Scientist: The target is a DUF4325 domain-containing protein from Methanosarcinales.

Target sequence: MNTLNEKVIRAIRIADHVFRHLAFRESADDLFSYISSLEESDVIIDFSGVESITRSFAHQYLKNKDMSKKRIIERNIPSNVIQMFELVKKQKSERVRIDAEPIEVVDVVCSF

Starting minibinder: SLLPILLRFFDALDGEGYSEREARYFARAFASHPELLPYLERLKSARTAEEKESIFRQAVEAAERLDQ

Colleague: All structures and effects on binding here are computed estimates, untested by experiment.

Scientist: What does F56→L do in the binder's fourth helix?

Colleague: It comes out ahead in the prediction and becomes the parent sequence. Phenylalanine lies against target F19, H21, A23 and F24; leucine keeps only F19 and F24. The pose shifts, bringing binder L43 to target F24 and binder K52 into a salt bridge with target E26. A smaller hydrophobe may let the helices settle better.

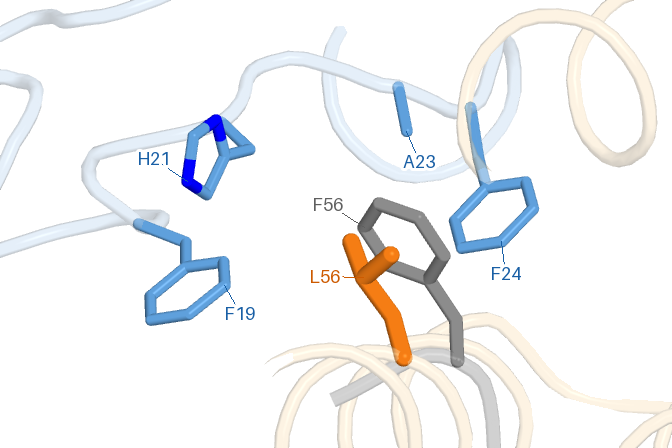
F56→L near target F19, H21, A23 and F24, with the old side chain gray, the new orange and target residues blue. Each close-up shows one of several predicted models, with close polar atoms joined by dashes; some don't hold up in repeat predictions, and the text doesn't count them.

Scientist: And its neighbor, R57→Y?

Colleague: That is strongly disfavored by the calculation. Arginine hydrogen-bonds to the backbone of target V18 and rests on F19. Tyrosine probably cannot reproduce that flexible reach, and no reliable pose emerges.

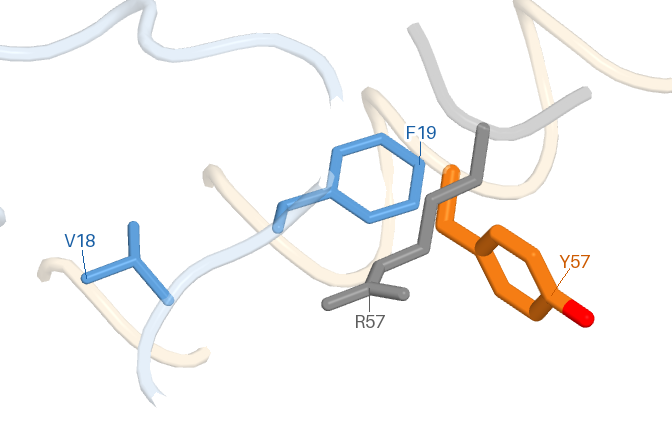
R57→Y beside target V18 and F19.

Scientist: What about L3→G, in the first helix?

Colleague: It is expected to hurt badly. Leucine contacts target H21, while the variant has no dependable placement. Glycine removes hydrophobic bulk and tends to loosen helices; either could matter.

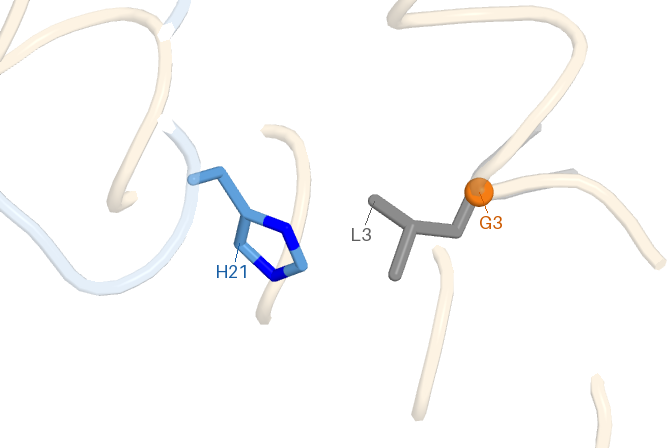
L3→G beside target H21.

Scientist: Suppose E41→T, L43→F and V60→I come together?

Colleague: They fall far behind in the prediction. In the parent sequence, E41 grazes target C110, L43 meets target F24, and V60 meets target H21. The variant's pose is uncertain, and this step cannot apportion blame.

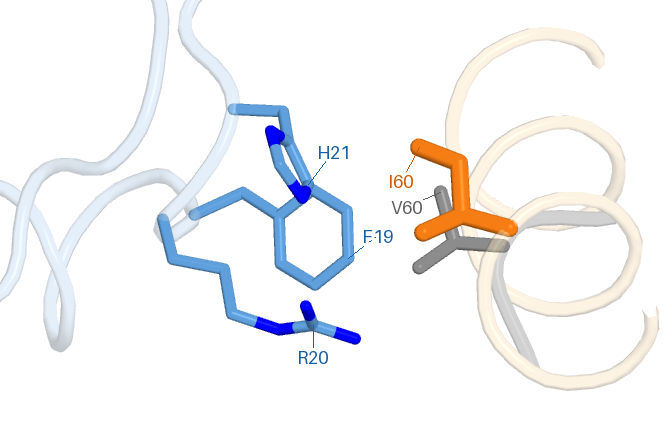
V60→I near target F19, R20 and H21.

Scientist: How does L56→M compare?

Colleague: The calculation disfavors it. Methionine keeps target F24 but loses F19. Binder L43 also leaves F24, although binder K44 gains target V106. Leucine's compact, branched shape seems to suit this aromatic patch better than either methionine or phenylalanine.

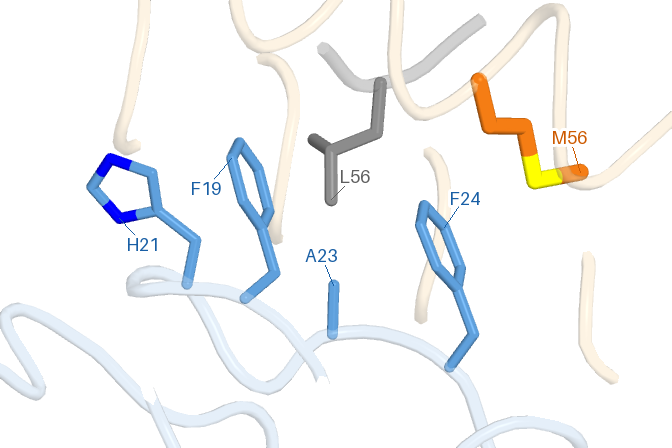
L56→M near target F19, H21, A23 and F24.

Scientist: What happens with D14→W in the first helix?

Colleague: Predicted binding suffers greatly. Aspartate nestles against target F24 and S56 and hydrogen-bonds with R25, including its backbone. Tryptophan gives no credible pose, perhaps because this spot needs a small polar acceptor.

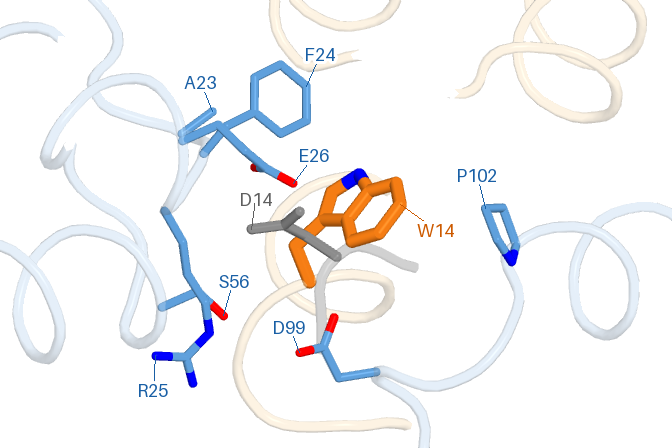
D14→W amid target residues including F24, R25 and S56.

Scientist: And F9→R, E41→D and K52→V as one step?

Colleague: The set comes out behind in the prediction, with a different pose. None of the new residues holds a steady contact. Binder K52's packing on target F24 and salt bridge to E26 vanish, a plausible cost, though not an isolated one.

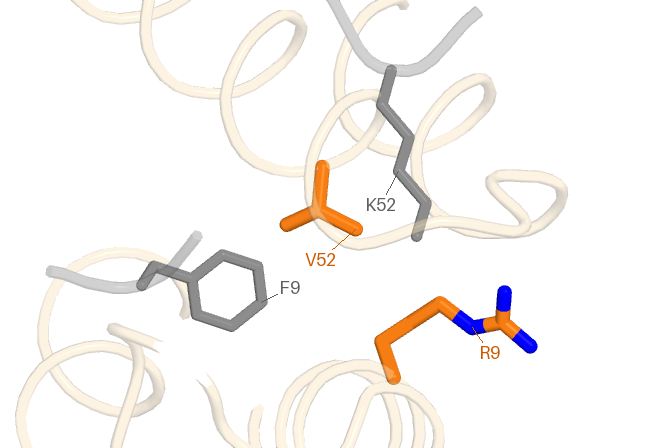
K52→V and F9→R, with the old binder overlaid on the new pose.

Scientist: Does K44→R in the third helix matter?

Colleague: The calculation is essentially indifferent, so lysine stays. It only brushes target C110. Arginine keeps the charge and leans on target V106, while binder E16 pairs with target R55, without evident benefit.

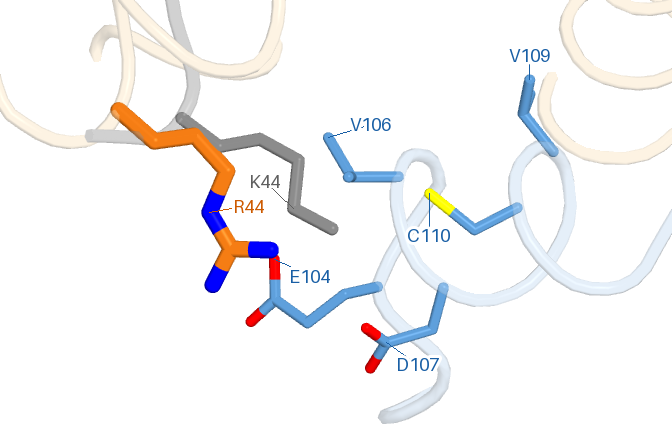
K44→R near target residues including V106 and C110.

Scientist: What about V60→I alone?

Colleague: It is expected to hurt severely. Valine sits against target H21, and one extra methylene leaves no convincing pose, suggesting a tight fit. This substitution could suffice to explain the earlier triple's result.

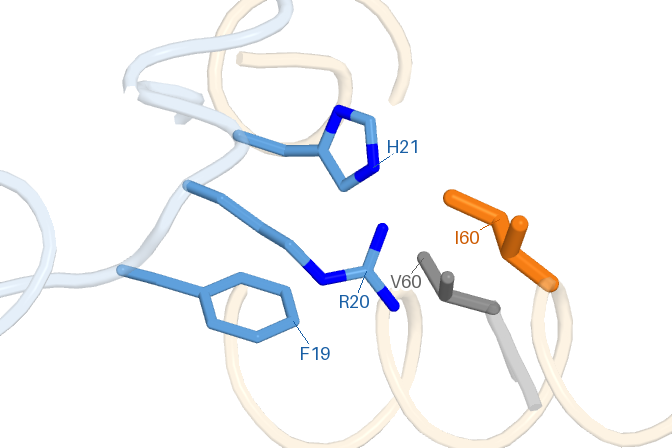
V60→I near target F19, R20 and H21, overlaid on the earlier design's pose.

Scientist: And L7→M, in the first helix?

Colleague: The calculation favors it, and it joins the parent sequence. Leucine reaches target H21; methionine reaches both H21 and A23 as the pose shifts. Its longer, flexible chain may follow this target loop more closely.

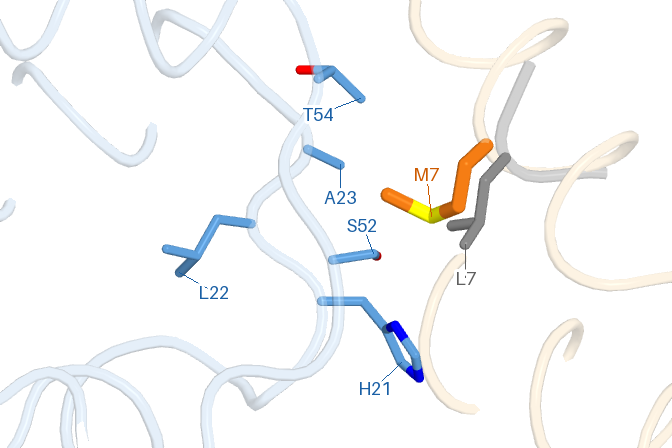
L7→M near target H21, L22, A23, S52 and T54.

Scientist: How do L13→V, E53→A and E64→Y fare together?

Colleague: They are expected to hurt. Binder position 13 makes no lasting contact either way. Alanine loses E53's hydrogen bond to target S27 and most of its contact with F24. Tyrosine trades E64's salt bridge to target R20 for hydrogen bonds to H21 and E51. The shifted pose adds contacts elsewhere, apparently too little compensation.

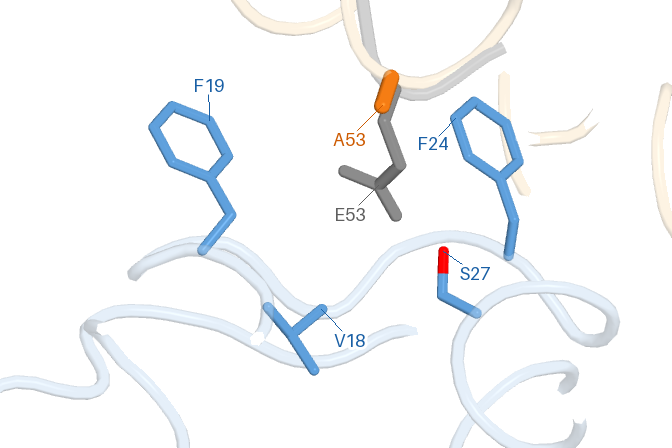
E53→A near target V18, F19, F24 and S27.

Scientist: Then L3→D, E16→Y and E20→D?

Colleague: That combination is heavily disfavored by the calculation, with no trustworthy pose. It puts a charge on the hydrophobic position beside target H21 and removes the binder loop's salt bridges from E16 to target R25 and R55. Either might be responsible; binder E20 has no regular partner.

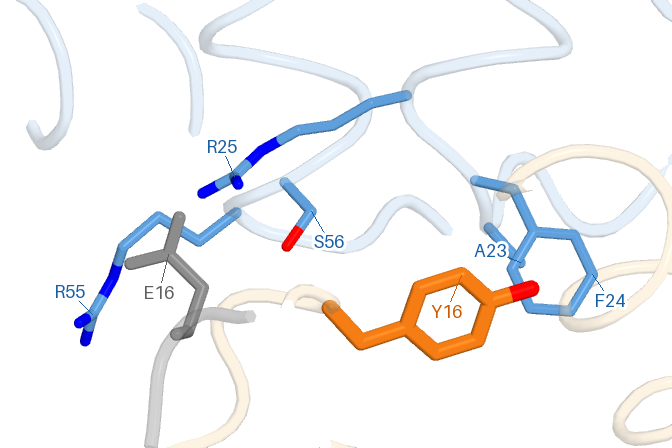
E16→Y near target residues including R25, R55 and S56, overlaid on the earlier design's pose.

Scientist: What does R8→L do to the first helix?

Colleague: It comes out about level in the prediction and is not kept. The pose moves, but neither side chain consistently touches the target, which may explain the tolerance.

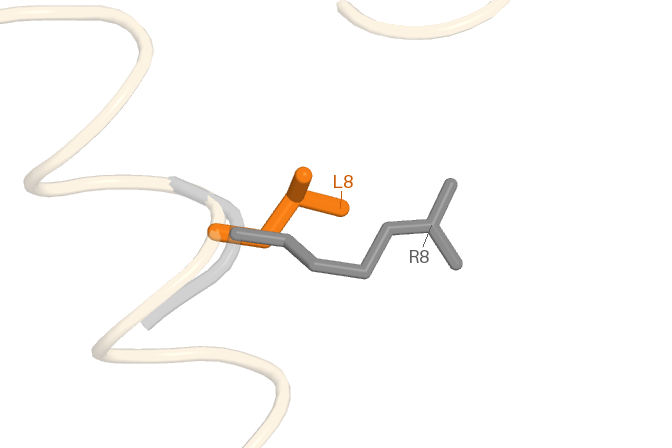
Close-up of binder substitution R8→L.

Scientist: And L3→I?

Colleague: This is expected to help, and the parent sequence takes it. Isoleucine has less contact with target H21 than leucine, while binder V60 gains target F19. The benefit may be indirect, with hydrophobic bulk here helping to position the helices.

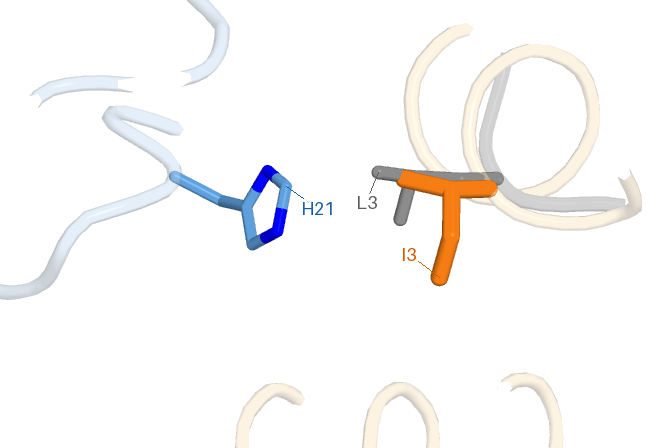
L3→I beside target H21, with the old binder overlaid on the new pose.

Scientist: What about D14→V, Y25→M and T48→K?

Colleague: The prediction puts them far behind, without a settled pose. Valine cannot make D14's salt bridge to target R25, methionine replaces a ring lying on target V105 and V109, and T48 only skims target E26. Losing aspartate fits the tryptophan result, but the effects are inseparable.

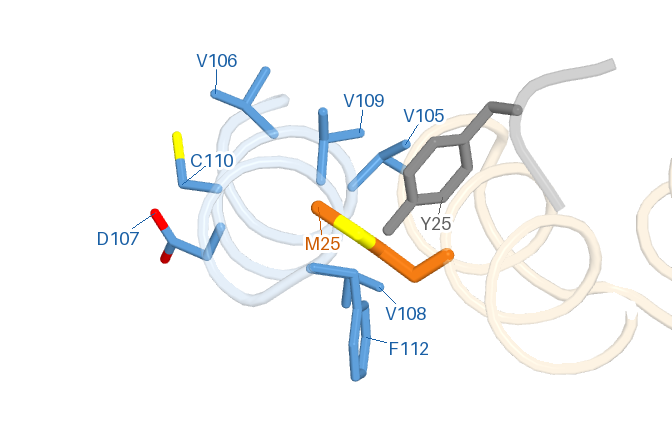
Y25→M near target residues including V105 and V109, overlaid on the earlier design's pose.

Scientist: How about R47→H, in the loop before the fourth helix?

Colleague: Little change is expected, so arginine remains. Both side chains only just reach target E26. Binder E16 gains target S56 and binder F26 gains target V105, to no clear advantage.

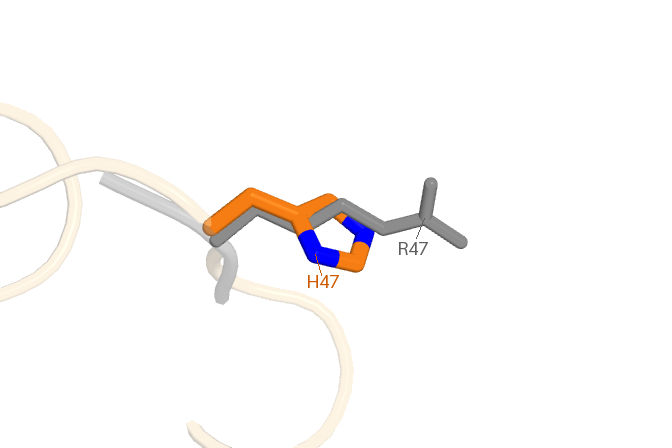
R47→H, with the old binder overlaid on the new pose.

Scientist: And Y18→P, S45→R and A49→N together?

Colleague: They are favored by the calculation, and all enter the parent sequence. Binder positions 18 and 45 lack stable contacts before and after. In a shifted pose, asparagine stays against target E26 and exchanges alanine's backbone hydrogen bond to it for a bond to target S27. An amide suits that polar edge, but no single substitution can take the credit.

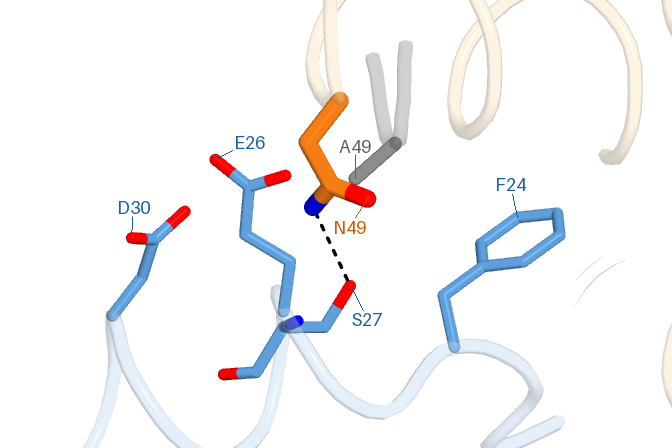
A49→N near target F24, E26, S27 and D30.

Scientist: What does G15→N do, just after the first helix?

Colleague: The prediction is roughly a tie, and glycine stays. It hardly meets target R25 and S56, whereas asparagine hydrogen-bonds to both, and binder D14 gains contact with R25. The contacts don't explain why no gain follows.

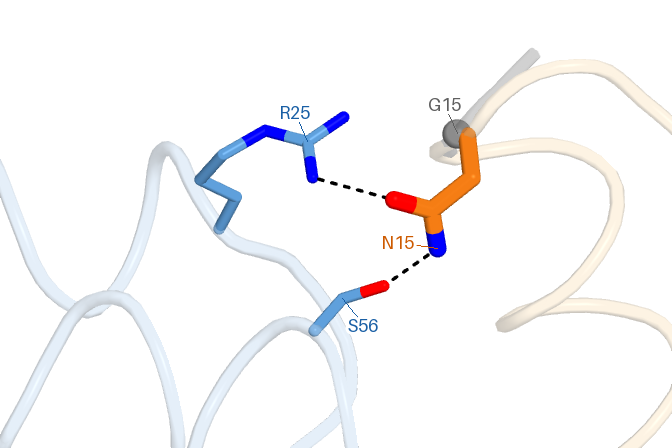
G15→N beside target R25 and S56.

Scientist: Which design is best overall?

Colleague: The one carrying L3→I, L7→M, Y18→P, S45→R, A49→N and F56→L. It comes out far ahead of the start, with a confidently predicted interface.

Final sequence: SLIPILMRFFDALDGEGPSEREARYFARAFASHPELLPYLERLKRARTNEEKESILRQAVEAAERLDQ

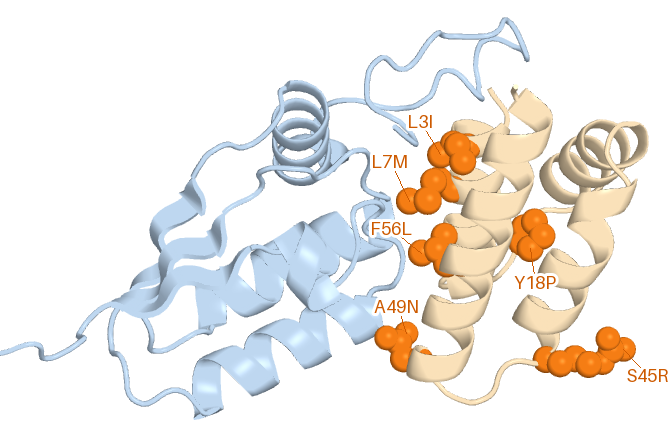
The final complex, with the target pale blue, the binder pale orange and side chains changed from the start as orange spheres.

Scientist: So what does this target want from a binder?

Colleague: The predictions favor well-fitted hydrophobes along the target loop from F19 to F24: binder M7 beside target H21 and A23, binder F10, L43 and L56 around target F24, and binder V60 against target F19 and H21. Isoleucine is preferred at binder position 3, despite little direct contact.

Polar partners surround that core: binder D14 for target R25, binder R57 for the backbone of target V18, and the unvaried binder D11 for target R55 and S56. Binder N49 and E53 bond to target S27, and binder E64 pairs with target R20, though these were changed only in groups.

The calculations argue against glycine at binder position 3, methionine or phenylalanine at 56, isoleucine at 60, and aromatic replacements for D14 or R57. Extra contacts at the rim do not by themselves improve predicted binding.